# Designing a minibinder for an EexN family lipoprotein

A leucine sat in the middle of the binding site on the target, an EexN family lipoprotein, projecting from a helix lined with charged side chains. The starting design, a 66-residue minibinder, cradled it between its second and third helices.

Target sequence: MRTSTAIVMLALGLAGCSEATPPERVYTVDELVADQTLLADQIAKCRNNPGTLRDTPNCRNAEAADGKSRLERMRKALEG

Starting binder: NEELEELIETLTQAQENGTPEEAKRIIRRAIEILERIFDENPDDERIVRLAFRAVDISERIMAQLA

The two are predicted to dock like this:
């Protein structure tokens, strides 16, 4: 008969911060093409942190995916 | 990379001297070549840089056609 609302209160505010694991997984070029929001986020990180991130697999893949996305937009424009 | 360098020359000539129909045909070919380049060479900085130069020229031509 007691409420189950107490569970969430133990989540503790400190953990809500960035206990996040340090490395992101490597996203493939195809994943980044398929998810333009993720691609934009990765591109922004790479271009804002060139000394740290430029040669990472995610940044190389993000730049390739950006190129492919631009090509697809041109392809569609030629069809229309 | 010989294919990419030839493509850049062809795109440049099409931008300067091509008819709209010729430019569109060349851009369709460029898209095919460049998609393959990005798929096969994402880790090769020199090739990717040349590929982006070709993308830039192609986009510029598309803007002129619009």
């Amino acid at each position: 008969m007691r409420t189950s609302t107490a569970i969430v209160m133990l989540a503790l505010g400190l953990a809500g911060c960035s206990e996040a694991t340090p490395p992101e997984r490597v996203y493939t070029v195809d994943e980044l093409v398929a998810d333009q929001t993720l691609l934009a986020d990765q591109i922004a990180k790479c271009r804002n942190n060139p000394g740290t991130l430029r040669d990472t697999p995610n940044c190389r893949n993000a730049e390739a995916a950006d190129g492919k996305s631009r090509l697809e937009r041109m392809r569609k424009a030629l069809e229309g | 990379n010989e294919e990419l360098e030839e493509l850049i020359e062809t795109l440049t000539q099409a931008q300067e001297n091509g008819t709209p129909e010729e430019a569109k045909r060349i851009i369709r070919r460029a898209i095919e070549i460049l998609e393959r380049i990005f798929d096969e060479n994402p880790d090769d900085e020199r090739i990717v840089r040349l590929a982006f130069r070709a993308v830039d020229i192609s986009e510029r031509i598309m803007a002129q056609l619009a």

That leucine was target L71, with nonpolar M74 and L78 farther along the helix and K68, R70 and R75 on its flanks. All structures and effects on binding here are a prediction model's presumably reasonable guesses, not measurements. Each variant was made from the parent sequence, meaning the best binder so far, and compared with it.

1. The first substitution was D to E at position 56, in binder helix 3, where aspartate formed a salt bridge with target R70. The variant was predicted to keep about the same affinity and was not adopted. Glutamate only grazed R70, suggesting that this bridge was not essential.

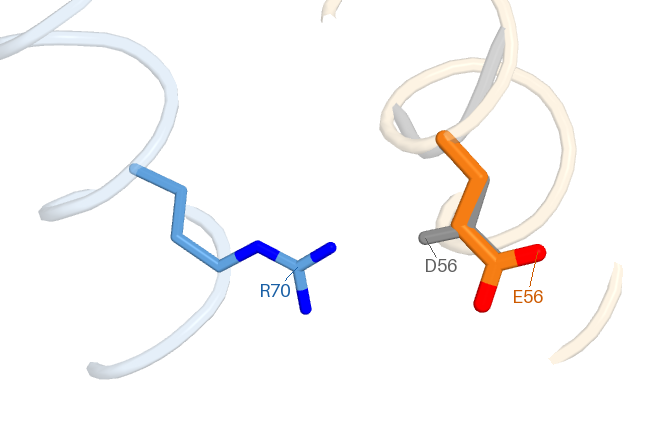
D to E at position 56 beside target R70, with the old side chain gray, the new one orange and the target blue. Each close-up shows one of several predicted models, with close polar atoms joined by dashes; the description keeps to bonds found in a majority of the models.

2. Next came F to N at position 52, where the helix 3 phenylalanine lay against target E63, G67 and R70. The result was a tighter predicted binder, which became the parent sequence. Asparagine hydrogen-bonded to the E63 backbone. Nearby, binder E45 gained a salt bridge with target R54, while binder D43 traded its bridge with target R60 for a backbone hydrogen bond. A small polar side chain probably suited these charged surroundings better than a ring.

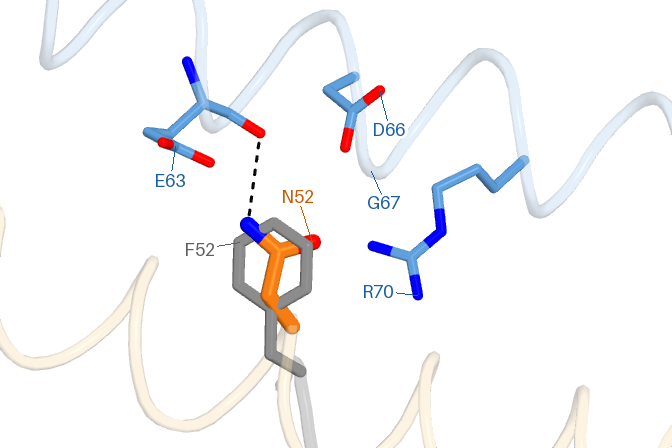
F to N at position 52, with target E63, D66, G67 and R70.

3. This variant combined D to M at position 39, N to T at 52, S to A at 58 and M to K at 62. On the target, the old residues had respectively bridged to K68, bonded to the E63 backbone, touched M74, and covered M74 and L78. The predicted effect on affinity was strongly detrimental. The bridge and hydrogen bond vanished, and the lysine met target M74 and A77 but not L78. Any of these losses could have contributed.

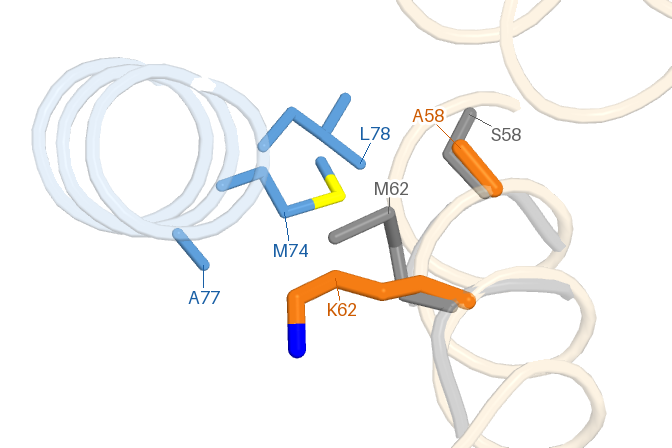
M to K at position 62 and S to A at 58, with target M74, A77 and L78.

4. The substitutions were R to L at position 28, L to P at 34, E to D at 45 and D to E at 56. The originals had brushed target L78, packed against L71, and bridged to R54 and R70, respectively. Predicted affinity fell sharply. The new leucine reached L78, but both bridges disappeared and proline scarcely met L71. Proline may also have distorted helix 2, though its effect was not isolated.

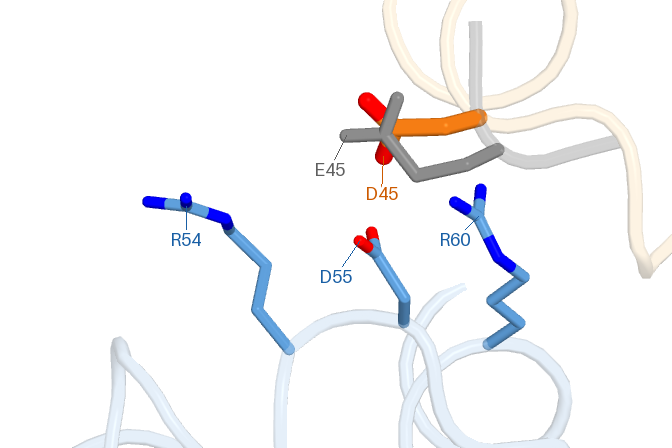
E to D at position 45, with target R54, D55 and R60.

5. E to V at position 35 and D to P at 39 accompanied D to W at 56 and M to W at 62. The acids had paired with target R75, K68 and R70, and methionine had touched M74 and L78. The modelled result was a looser binder. Binder W62 added contact with target A77, but this apparently could not offset the lost salt bridges or a proline in a helix.

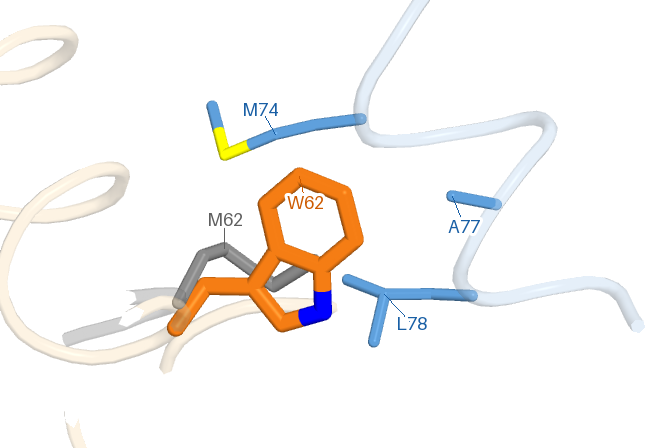
M to W at position 62, with target M74, A77 and L78.

6. This set comprised L to F at position 34, E to R at 35, F to H at 38 and D to E at 43. The first three originals all touched target L71, while the loop aspartate had a backbone hydrogen bond with target R60. The expected effect on affinity was severely detrimental. Of those three positions, only 34 still reached L71, and the new arginine faced target R75. Charge repulsion and lost packing were both plausible causes.

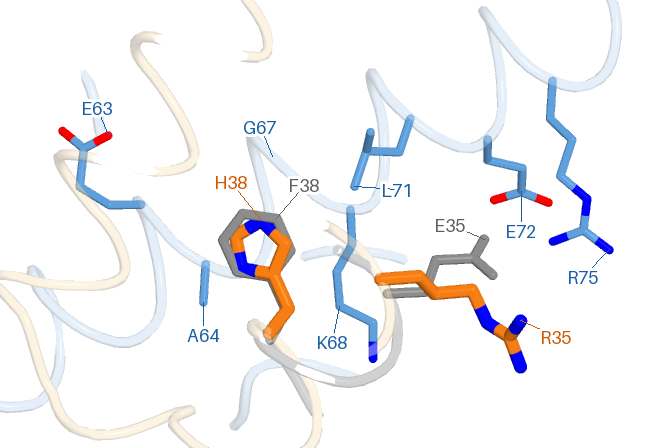
F to H at position 38 and E to R at 35, with target K68, L71, E72 and R75.

7. N to P at position 1, away from the interface, joined K to E at 24, F to L at 38 and N to L at 52. Lysine had touched target L78, phenylalanine had spanned A64, G67, K68 and L71, and binder N52 had bonded to target E63. The variant was predicted to lose much affinity. Binder L52 touched E63 without the hydrogen bond, and binder I27 lost target L78. Either might have mattered.

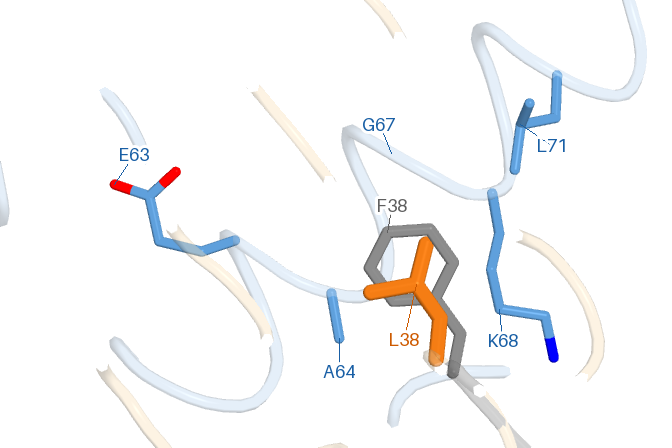
F to L at position 38, with target A64, G67, K68 and L71.

8. Helix 3 received N to L at position 52, V to I at 55, D to S at 56 and S to T at 58, along a face that met target E63, R70, L71 and M74. The resulting binder was predicted to be looser. The E63 hydrogen bond was lost, isoleucine reached target G67, and serine replaced a salt bridge to R70 with a hydrogen bond. Weaker polar anchoring or crowding could have been responsible.

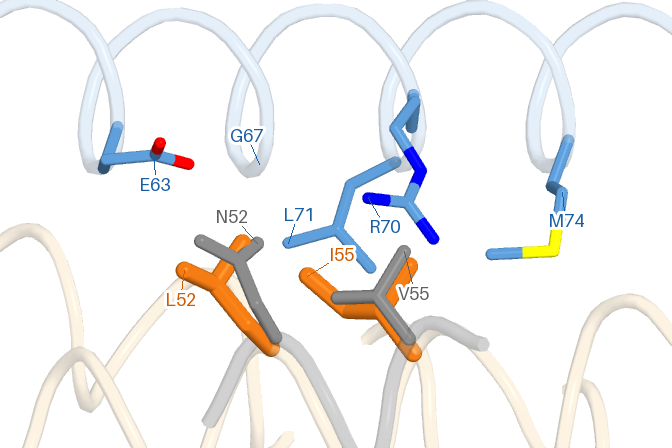
V to I at position 55 and N to L at 52, with target E63, G67, R70 and L71.

9. V to I at position 55 was then tried alone, where valine rested against target R70 and L71. The predicted effect on affinity was strongly detrimental. Isoleucine kept both partners and added target G67, so the contacts alone did not explain the drop. Perhaps the extra carbon prevented the helices from seating closely.

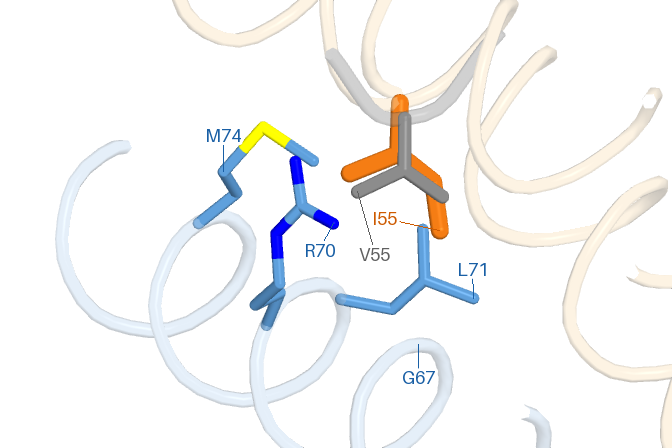
V to I at position 55, with target G67, R70, L71 and M74.

10. This variant carried R to K at position 28, P to A at 42, V to I at 48 and E to R at 59. The first two originals only skimmed the target, valine touched its E63 and A64, and glutamate bridged to its R70. Predicted affinity stayed about level, and the parent sequence was kept. Lysine settled against target L78 and isoleucine reached R60, possibly compensating for the positive charge now beside R70.

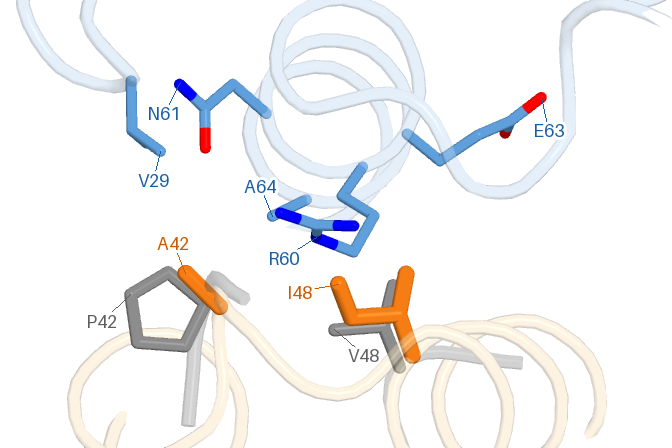
V to I at position 48 and P to A at 42, with target V29, R60, N61, E63 and A64.

11. F to L at position 38 came with D to H at 43, V to I at 55 and S to M at 58. Phenylalanine and valine had flanked target L71, aspartate had bonded to R60, and serine had touched M74. The computed result was a looser binder. Methionine gained contact with L71, but the R60 bond and the bridge to target R54 disappeared. Binder I55 was a likely contributor, given its effect alone.

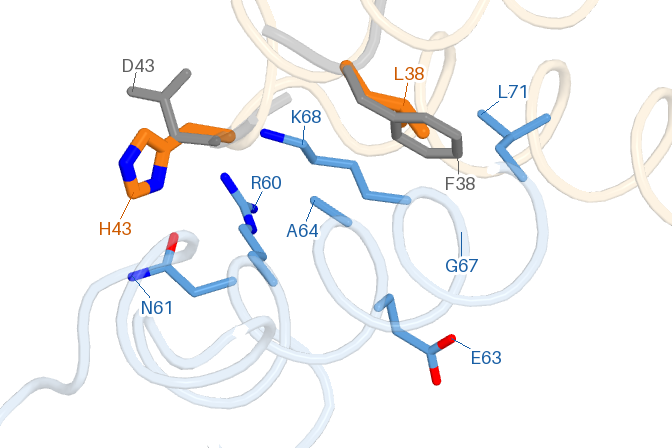
F to L at position 38 and D to H at 43, with target R60, N61, A64, K68 and L71.

12. Q to N at position 13 and I to A at 37, both lacking steady target contact, joined F to L at 38 and D to E at 56, where the originals met target L71 and R70. The expected effect on affinity was detrimental. Leucine fell short of L71, and glutamate hardly reached R70. Small losses may have added up, or alanine may have loosened the binder's own packing.

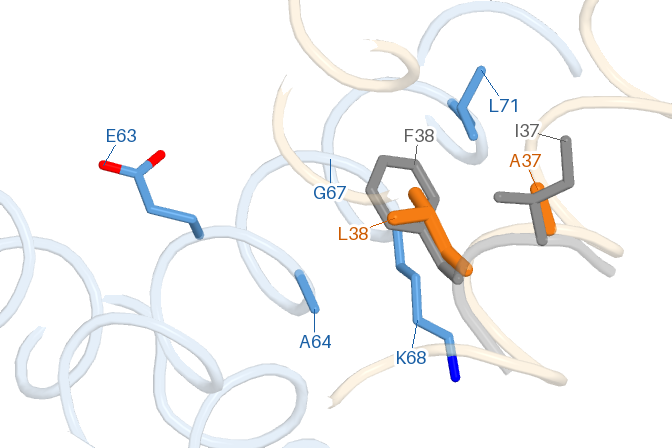
F to L at position 38 and I to A at 37, with target A64, G67, K68 and L71.

13. E to M at position 35 replaced a helix 2 glutamate that touched target L71, bridged to R75 and sat near acidic E72. The variant was predicted to hold roughly the same affinity and was not kept. Methionine lay against target K68, L71 and E72, so added packing and relief from repulsion probably balanced the lost bridge.

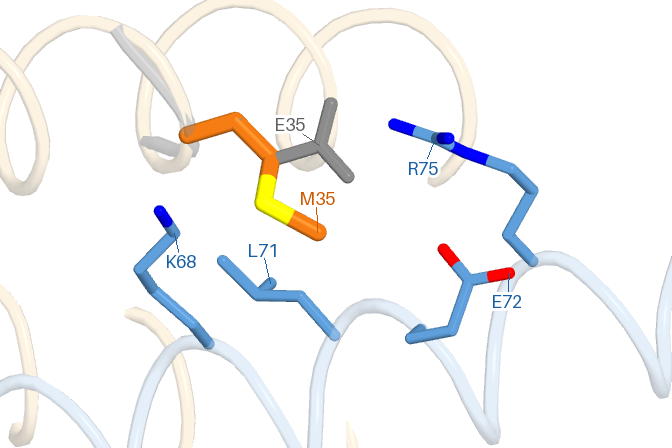
E to M at position 35, with target K68, L71, E72 and R75.

14. F to L at position 38 was evaluated alone, removing the helix 2 ring that covered target A64, G67, K68 and L71. The modelled binder was about as tight as the parent sequence, which stayed in place. Leucine retained all but L71, suggesting that the ring was dispensable and that this substitution did not by itself explain the earlier losses.

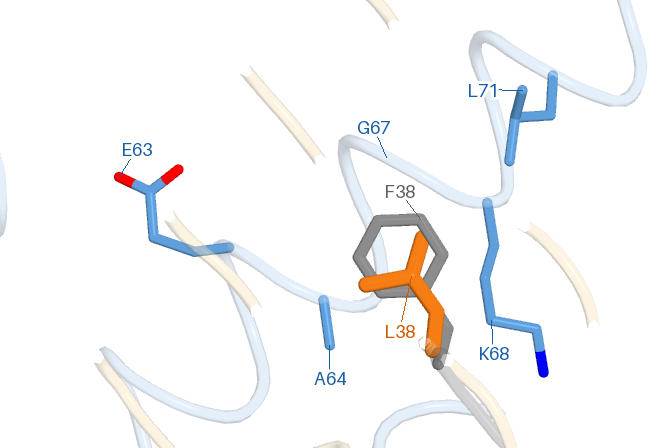
F to L at position 38, with target E63, A64, G67, K68 and L71.

15. I to M at position 31 changed a helix 2 residue nestled against target L71, M74 and R75. The predicted effect on affinity was detrimental. Methionine kept these partners and reached target L78, but binder K24 and I27 lost L78, and binder E35 lost L71. The longer side chain seemingly gained its contact at its neighbours' expense.

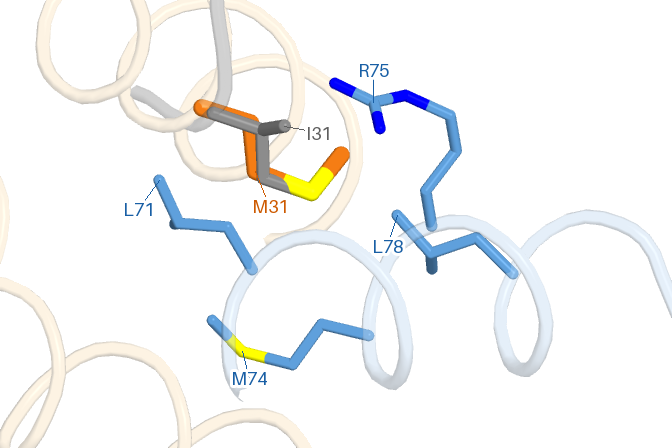
I to M at position 31, with target L71, M74, R75 and L78.

16. F to L at position 38 was combined with D to S at 44, R to E at 46 and V to I at 48. Phenylalanine had covered its patch from target A64 to L71, valine had touched E63 and A64, and the other two had no steady partner. The variant was predicted to gain affinity and became the parent sequence. Isoleucine reached target R60, serine brushed it, and binder D43 lost its bond to it. Binder N52 gained a further hydrogen bond to target E63. A better fit here, or more negative charge near a basic site, may have helped, but no substitution could be credited alone.

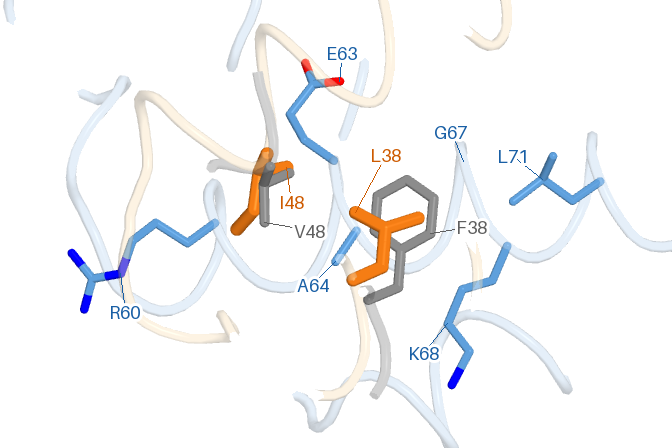
F to L at position 38 and V to I at 48, with target R60, E63, A64, K68 and L71.

Variant 16 was the best design overall, predicted to bind far better than the start. It carried F to N at position 52 from variant 2, together with its own four substitutions.

Final binder: NEELEELIETLTQAQENGTPEEAKRIIRRAIEILERILDENPDSEEIIRLANRAVDISERIMAQLA

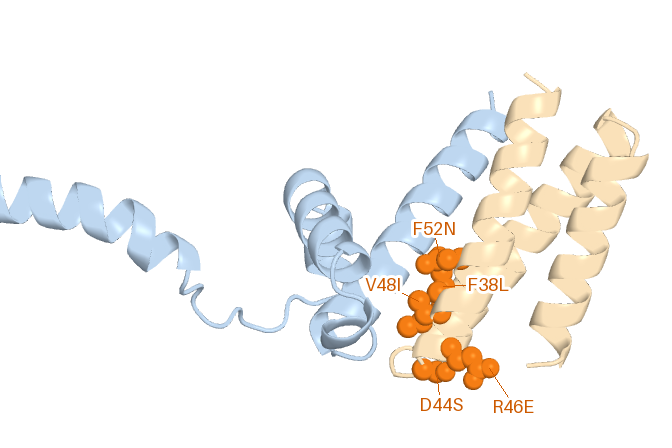
The final complex, with the target pale blue, the binder pale orange and side chains that differ from the start as orange spheres.

The predictions favored a closely fitted, largely nonpolar surface over target L71, M74 and L78, supplied by binder I27, I31, L34, V55 and M62. Shape mattered: valine was much preferred to isoleucine at position 55, and isoleucine was preferred to methionine at 31. Position 38 accepted leucine or phenylalanine, and isoleucine was accommodated at 48.

Around that core, the predictions favored a small polar asparagine at position 52, hydrogen-bonded to target E63. The best design also kept acids facing the target's basic residues: position 35 to R75, 39 to K68, 45 to R54, and 56 and 59 to R70, although the bridges at 35 and 56 were individually expendable. The clearest thing to avoid was extra bulk or reach at 55 and 31. Prolines in helix 2, a positive charge at 35 and replacing the asparagine at 52 also looked unfavorable, though these were seen only alongside other substitutions.